The surface this nanobody covers is built mostly from loops, with short stretches of helix and strand at the edges. It offers exposed backbone for hydrogen bonds, small hydrophobic side chains to rest against, and both acidic and basic groups. It belongs to an ACT domain-containing protein from Campylobacterales, and the sequence shown may be only one domain of it. Every structure and every ranking described here comes from computation; nothing has been measured in the laboratory.

Target sequence: PKGRMILFKNTDVPGVIGDVGQILARHHVNIADFRLGRDKSGLALAVIIVDNDVSDIVLRELDALEASIFVKYVIL

Starting nanobody, the first parent sequence: QVQLVETGGGLVQPGGSLRLSCTASGFTLGDYLVTWYRQAPGKQRELVAVILRDASRTNYTDSVRGRFTISRDNTKNMVYLQMNSLKPEDTAVYYCNVGKLNSWGQGTQVTVSS

In silico complex, binder last:
Amino acid sequence: PKGRMILFKNTDVPGVIGDVGQILARHHVNIADFRLGRDKSGLALAVIIVDNDVSDIVLRELDALEASIFVKYVIL
Amino acid sequence: QVQLVETGGGLVQPGGSLRLSCTASGFTLGDYLVTWYRQAPGKQRELVAVILRDASRTNYTDSVRGRFTISRDNTKNMVYLQMNSLKPEDTAVYYCNVGKLNSWGQGTQVTVSS
């Protein structure tokens, strides 16, 4: 994948993906593609391709979600 | 120093019950979502149950839903896993985890055998 990508590792608690969507919408970040998978330990990993640049405040809000394990922003 | 300690494991008959406890030293467990995992010999570690810091939401793997209950008492810095109607396939080492801190306990053995 190329472009702007958010890697969001999280615990699979009901509502967590909705919380991600609300944060991105408040900051006018458009989701181009969304892929969800699981690692060997059962933790969820979301790969979110976005059309807009993602500010540090957005990354901090995502990381502050209770179910968040880590957030990484990658530009390829 | 951040440490988690699990207690309450043991040997129990099928259909029996156990209550596991998880406590923390070096931090306030009530600030964090807590997860119970288990790992049987030769198997991958699997999520069992999860609870938010205020206990408003929980989730369970399908094989334990209705039999296991995760709960917490933040005034005692404790998280619990009540395990009812235990089956031989529940035999595993059970771990509590705070994923945000990458903090795990040593595990407690649960053995369900007739």

Residues are numbered sequentially along each chain, not by an antibody scheme. "The parent sequence" always means the best design so far.

In the starting model, the nanobody's Leu33, in CDR1, sits against the target's Thr11, Glu66 and Ala67. From CDR2, Val50 packs against target Thr11 and Val13, and Leu52 against target Val13 and Glu66. Arg53 pairs its charge with target Glu66 and also bonds to it through its own backbone. The side chains of Arg57 and Asn59 hydrogen-bond to the backbone of target Pro14 and Asp12, respectively. In CDR3, the Lys100 side chain reaches the backbone of target Asp63, Leu65 and Ser68.

Trial 1 makes three replacements, Thr35Asp/Asn59Gln/Lys100Gln. Predicted binding is greatly reduced, and the parent sequence stays. Thr35 has only slight contact with target Thr11, whereas Asn59 and Lys100 both hydrogen-bond to target backbone. The model finds no dependable placement for the variant, so the three effects cannot be separated.

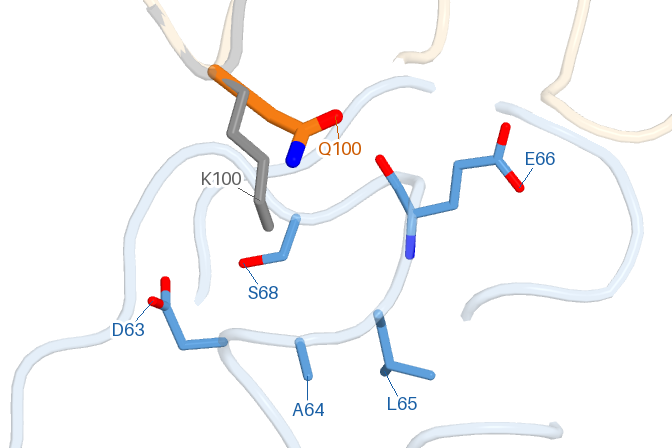
Lys100Gln, with the old side chain in gray, the new one in orange and target residues in blue, including Asp63, Leu65 and Ser68. Here and below, any dashes link polar atoms that lie close in one sampled model; the text counts only contacts that most of the models share.

Trial 2 tests Lys100Ser alone. Predicted binding is again greatly reduced, and the parent sequence is kept. Here the loss does belong to position 100. Lysine reaches the backbone of target Asp63, Leu65 and Ser68; serine is much shorter and uncharged, so it probably cannot span the same distance. The model gives no reliable view of what serine does instead.

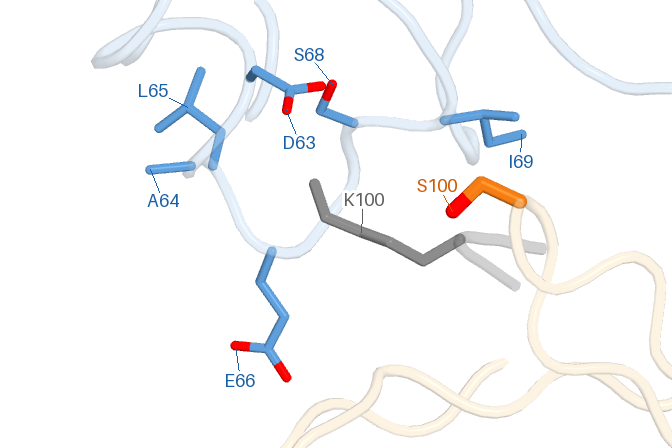
Lys100Ser beside target Asp63, Leu65, Glu66 and Ser68.

Trial 3 combines Leu33Lys/Gly99Asn/Lys100Asp. The variant is predicted to rank lower, so it is not carried forward. Leu33 loses its hydrophobic character, Gly99 had no steady contact to begin with, and Lys100 changes from a positive to a negative charge. An acid near target Asp63 and Glu66 is likely to be unwelcome, but the shares of the three replacements remain unknown.

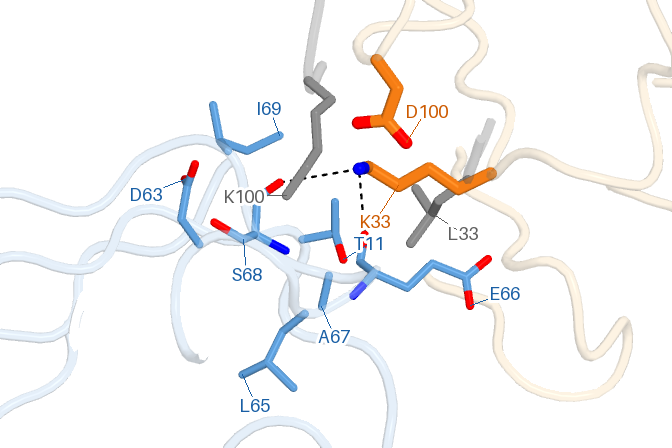
Leu33Lys and Lys100Asp, with target Thr11, Asp63, Glu66 and Ser68 among the residues drawn.

Trial 4 brings together Tyr32Phe/Leu33Arg/Asn59Leu. Predicted binding is reduced, and the parent sequence stands. Tyr32 only grazes target Glu66, so more is at stake at the other two positions: Leu33 is packed against target Thr11, Glu66 and Ala67, and Asn59 bonds to the backbone of target Asp12. Leucine at 59 has no polar group to make that bond, which may contribute to the loss.

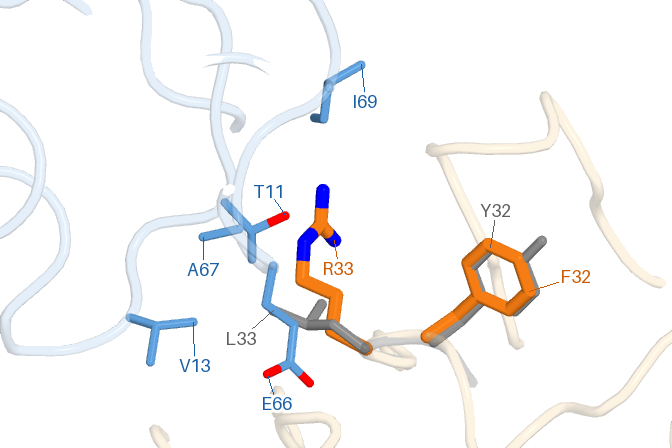
Tyr32Phe and Leu33Arg near target Thr11, Val13, Glu66 and Ala67.

Trial 5 applies Leu33Met/Leu52Pro/Gly99Arg. Predicted binding is essentially unchanged, and the parent sequence is retained. Met33 keeps leucine's three target neighbors, and its backbone gains a hydrogen bond to target Glu66. Pro52 still touches target Val13 but leaves Glu66, while Arg99 now packs against target Ile69. Elsewhere, the nanobody's Glu46 gains contact with target Ser41, Asn59 loses its packing on target Pro14, and Lys100 loses its bond to the backbone of target Leu65. Gains and losses may roughly cancel.

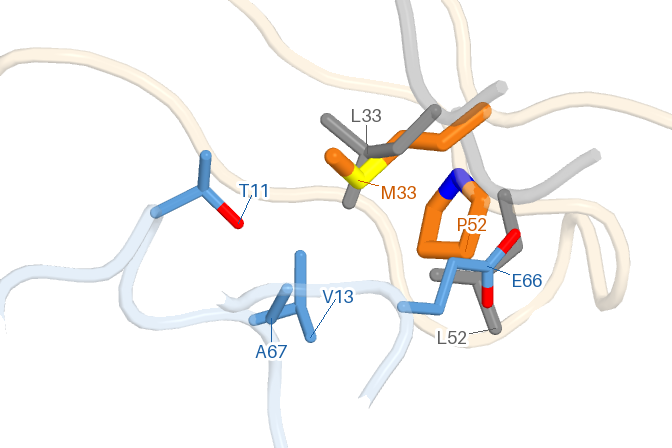
Leu33Met and Leu52Pro around target Thr11, Val13, Glu66 and Ala67.

Trial 6 introduces Leu33Lys/Leu52Arg/Lys100Phe. It is predicted to rank lower than the parent sequence, which therefore remains. Two hydrophobic residues become positively charged, and the lysine that bonds to target Asp63, Leu65 and Ser68 becomes an uncharged aromatic. Phenylalanine cannot make those side-chain hydrogen bonds, a plausible part of the loss, though the trial does not isolate it.

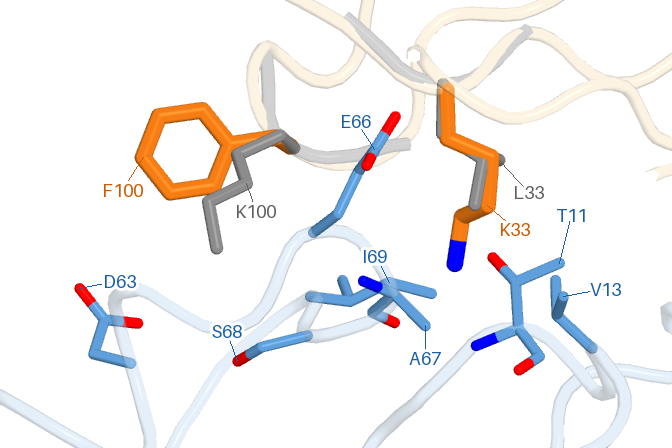
Leu33Lys and Lys100Phe, with target Thr11, Asp63, Glu66 and Ser68 among the residues drawn.

Trial 7 is a single replacement, Tyr32Glu. Predicted binding is reduced, and the parent sequence is unaltered. Tyr32 makes only slight contact with target Glu66, so little packing is given up. The likelier problem is the new negative charge close to the target's own acid, although the model does not place the variant firmly enough to show it.

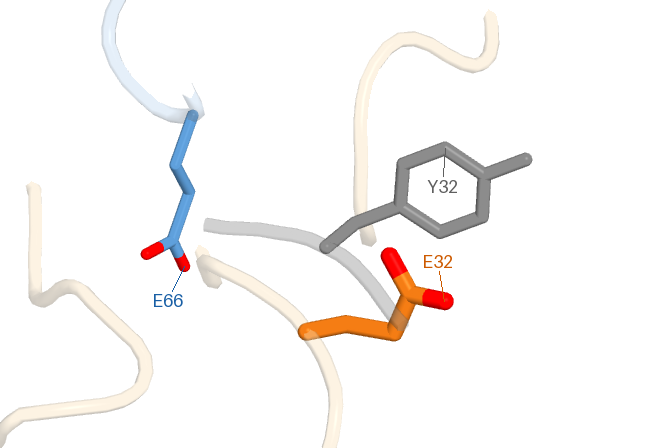
Tyr32Glu facing target Glu66.

Trial 8 combines Leu33Met/Arg57Asn/Lys100Arg. Predicted binding is reduced, and the parent sequence is kept. Arg57 bonds to the backbone of target Pro14 and packs on Gly15; asparagine is shorter and uncharged, so it may not reach as well. Lys100Arg preserves the positive charge but changes the shape of the side chain. Which replacement does the harm is unresolved.

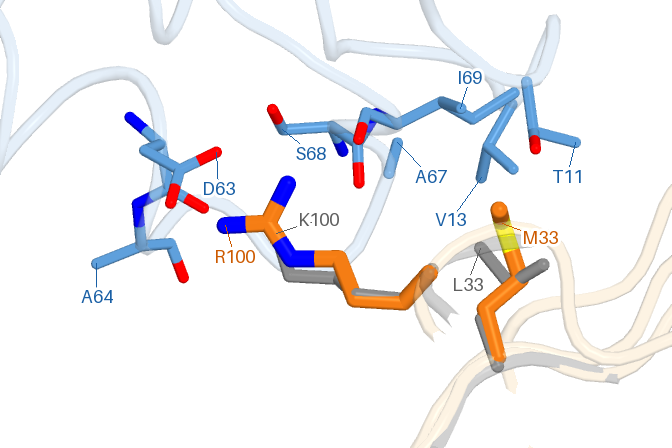
Leu33Met and Lys100Arg, with target Thr11, Asp63, Ala67 and Ser68 among the residues drawn.

Trial 9 tries Leu33Ser by itself. Predicted binding is about the same, and the parent sequence stays in place. Serine gives up most of leucine's packing, keeping only a light touch on target Glu66. Other nanobody residues shift in partial compensation: Glu46 meets target Ser41, Leu47 meets target Leu43, and Asn59 gains a bond to the backbone of target Thr11 while losing its packing on Pro14. Those gains may offset the smaller side chain.

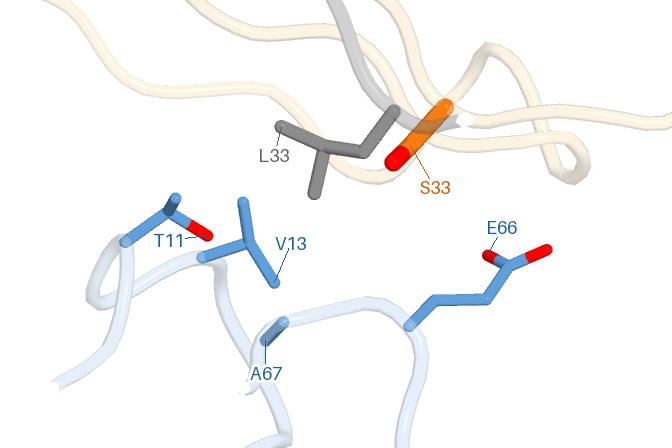
Leu33Ser near target Thr11, Val13, Glu66 and Ala67.

Trial 10 joins Leu33Arg/Val50Asn/Lys100Ser. Predicted binding is greatly reduced, and the parent sequence is retained. Val50 normally packs against target Thr11 and Val13, and asparagine puts a polar group in that hydrophobic contact. Yet Lys100Ser is already costly alone in the same background, so this result says little about the other two replacements.

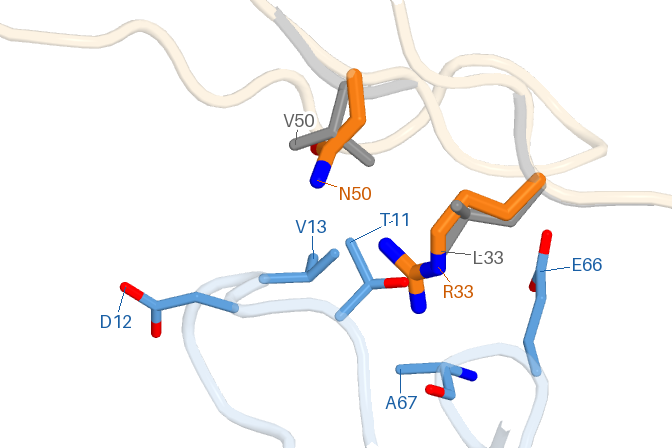
Leu33Arg and Val50Asn beside target Thr11, Asp12, Val13 and Glu66.

Trial 11 makes one replacement, Leu52Thr. Predicted binding is improved, and this variant becomes the parent sequence. The contact partners do not change: threonine, like leucine, packs on target Val13 and Glu66. Threonine is smaller and carries a hydroxyl, which may suit a spot between a hydrophobic residue and an acid, but the contacts alone do not prove it.

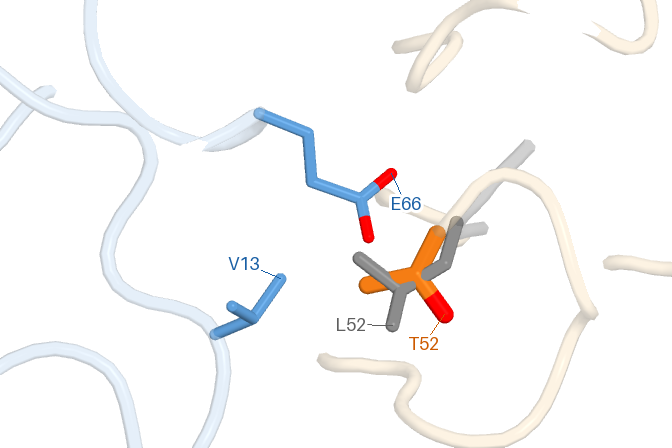
Leu52Thr between target Val13 and Glu66.

Trial 12 starts from that new parent with Leu33Phe/Arg53Tyr/Arg57Val. Predicted binding is greatly reduced, and the Thr52 parent sequence stands. In this parent, Arg57 bonds to the backbone of target Pro14, packs on Val13 and Gly15, and pairs its charge with target Asp19. Valine can supply neither the charge nor the side-chain bond, so a loss there is expected. The other two replacements may add to it.

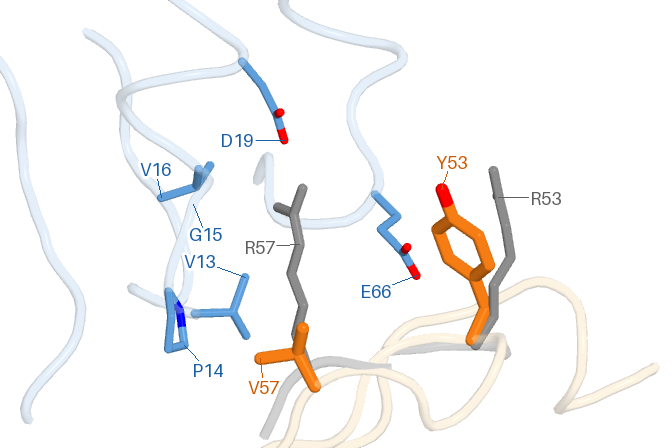
Arg53Tyr and Arg57Val, with target Val13, Pro14, Asp19 and Glu66 among the residues drawn.

Trial 13 returns to position 52 with Thr52Arg. Predicted binding is reduced, and Thr52 is kept. The arginine does form a salt bridge with target Glu66, but it leaves Val13 and the whole pose shifts. The nanobody's Leu47 loses a backbone bond with target Ser41, and Arg57 loses its contact with target Val13 and its bond to the Pro14 backbone; Arg45 gains only packing on Ser41. The new charge pair probably does not repay those losses.

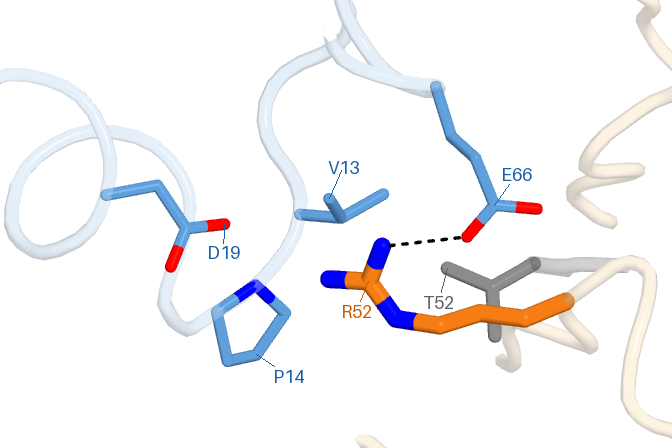
Thr52Arg near target Val13, Pro14, Asp19 and Glu66.

Trial 14 places an aromatic residue in CDR1 with Leu33Tyr alone. Predicted binding is greatly reduced, and the parent sequence remains. Leu33 fits against target Thr11, Glu66 and Ala67. Tyrosine is considerably larger and probably too bulky for this space, though the variant has no dependable modelled position to confirm a clash.

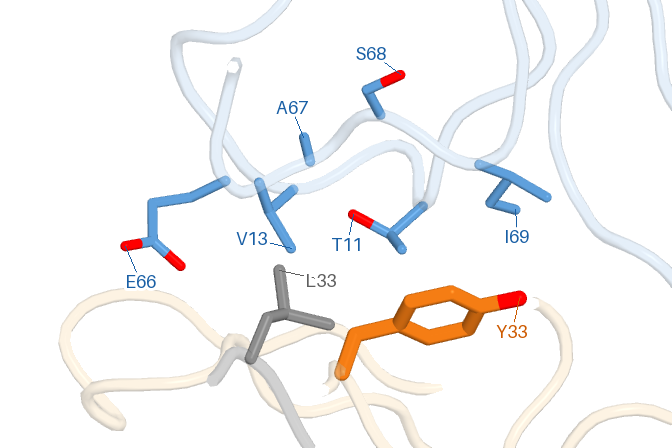
Leu33Tyr, with target Thr11, Val13, Glu66 and Ala67 among the residues drawn.

Trial 15 combines Tyr32Phe/Asn59Arg/Gly99Asn. Predicted binding is improved, and all three replacements enter the parent sequence. Phe32 has no steady target contact. Arg59 exchanges the bond to the Asp12 backbone for bonds to the backbone of target Thr11 and Gly42, and packs on Asp12 and Val13. Asn99 turns a slight touch on target Ile69 into packing. The longer arginine may help by reaching more of the target, despite lying near the like charge of target Arg38, but the gain belongs to the set.

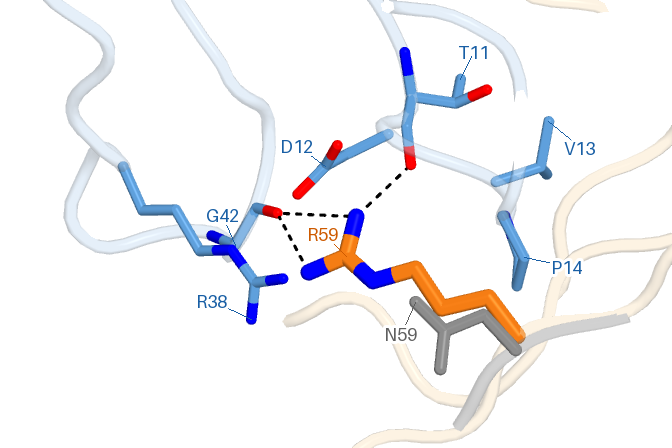
Asn59Arg near target Thr11, Asp12, Arg38 and Gly42.

Trial 16 revisits CDR3 with Lys100Gln alone. Predicted binding is about the same, so the parent sequence keeps lysine. Glutamine retains packing on target Glu66 but loses the side-chain bonds to the backbone of target Asp63, Leu65 and Ser68. Those losses would suggest a penalty, and the contacts do not explain why none appears.

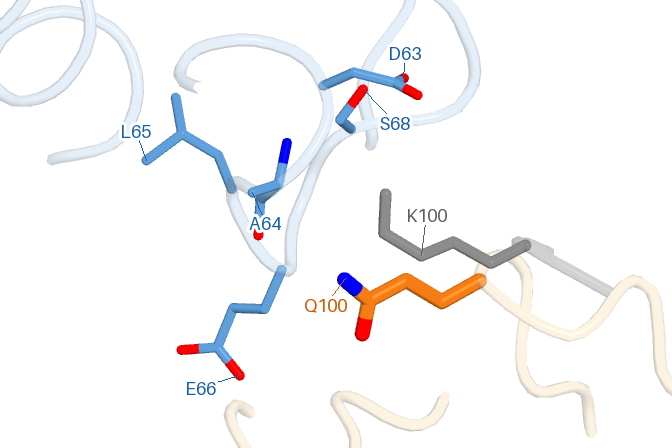
Lys100Gln beside target Asp63, Leu65, Glu66 and Ser68.

Trial 17 replaces the recently introduced asparagine, Asn99His. Predicted binding is improved, and His99 joins the parent sequence. Both side chains pack against target Ile69, so the partner is the same. Histidine's larger, aromatic ring may offer that hydrophobic residue a better surface.

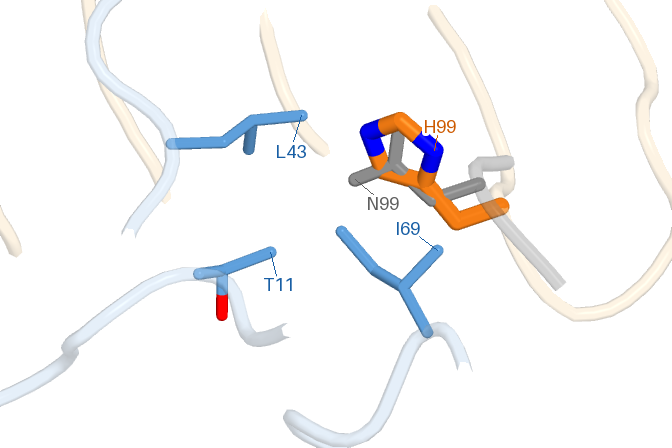
Asn99His near target Thr11, Leu43 and Ile69.

Trial 18 puts Leu33Tyr into this newer background. Predicted binding is greatly reduced, and leucine stays. Leu33 still packs on target Thr11, Glu66 and Ala67, and the changes made elsewhere have not created tolerance for tyrosine. Excess size remains the simplest inference, again without a firm modelled pose.

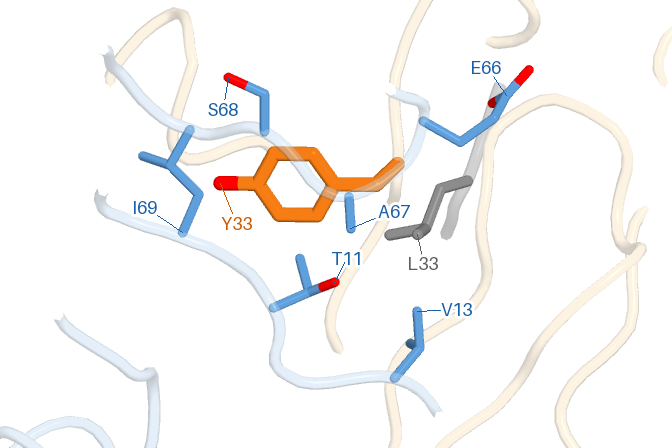
Leu33Tyr in the newer parent, with target Thr11, Val13, Glu66 and Ala67 among the residues drawn.

Trial 19 tests a subtler replacement, Leu33Ile. Predicted binding is reduced, and the parent sequence is unchanged. Isoleucine is as hydrophobic as leucine and similar in size, but branches differently. It keeps target Glu66 and Ala67 while trading Thr11 for Val13, so side-chain shape probably matters here.

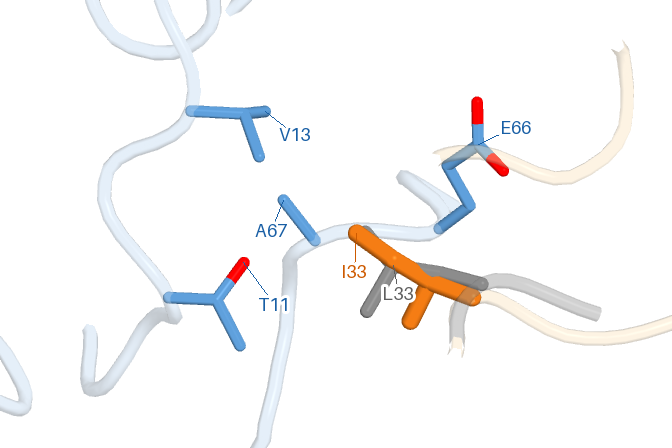
Leu33Ile near target Thr11, Val13, Glu66 and Ala67.

The best design is therefore the parent sequence set in trial 17, which differs from the start by Tyr32Phe/Leu52Thr/Asn59Arg/Gly99His and is predicted to rank far higher than it.

Final nanobody sequence: QVQLVETGGGLVQPGGSLRLSCTASGFTLGDFLVTWYRQAPGKQRELVAVITRDASRTRYTDSVRGRFTISRDNTKNMVYLQMNSLKPEDTAVYYCNVHKLNSWGQGTQVTVSS

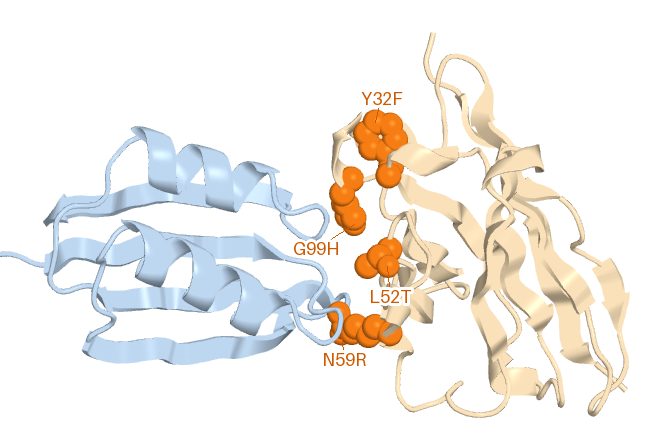
The whole final complex, with the target in pale blue, the nanobody in pale orange and the side chains that differ from the start as orange spheres.

What this target wants, as far as the predictions go, is a nanobody that combines close-fitting side chains with long ones that reach its backbone. At position 33, leucine is favored against target Thr11, Glu66 and Ala67. Serine alone is tolerated in the starting background, but isoleucine is worse in the final one and tyrosine fails badly in two. Lysine, arginine and phenylalanine appear there only in losing combinations, so their own effects are unknown.

Position 52 favors a small side chain that touches both target Val13 and Glu66. Threonine does this best; arginine wins a salt bridge but disturbs the pose. Position 59 seems to suit a long, polar, positively charged residue that can reach the backbone of target Thr11 and Gly42, though arginine's benefit was never isolated. Position 99 favors a side chain that covers target Ile69, with histidine ahead of asparagine.

Position 100 needs length: lysine serves well, glutamine matches it in the later background, and serine is a poor choice. Arg57 is worth keeping for target Pro14 and Asp19, as are Val50 for target Thr11 and Val13 and Arg53 for Glu66, although replacements at these three were tried only in combination. Near target Glu66, added negative charge is best avoided, as glutamate at position 32 suggests. A new charge pair is not enough if it pulls the rest of the interface out of place.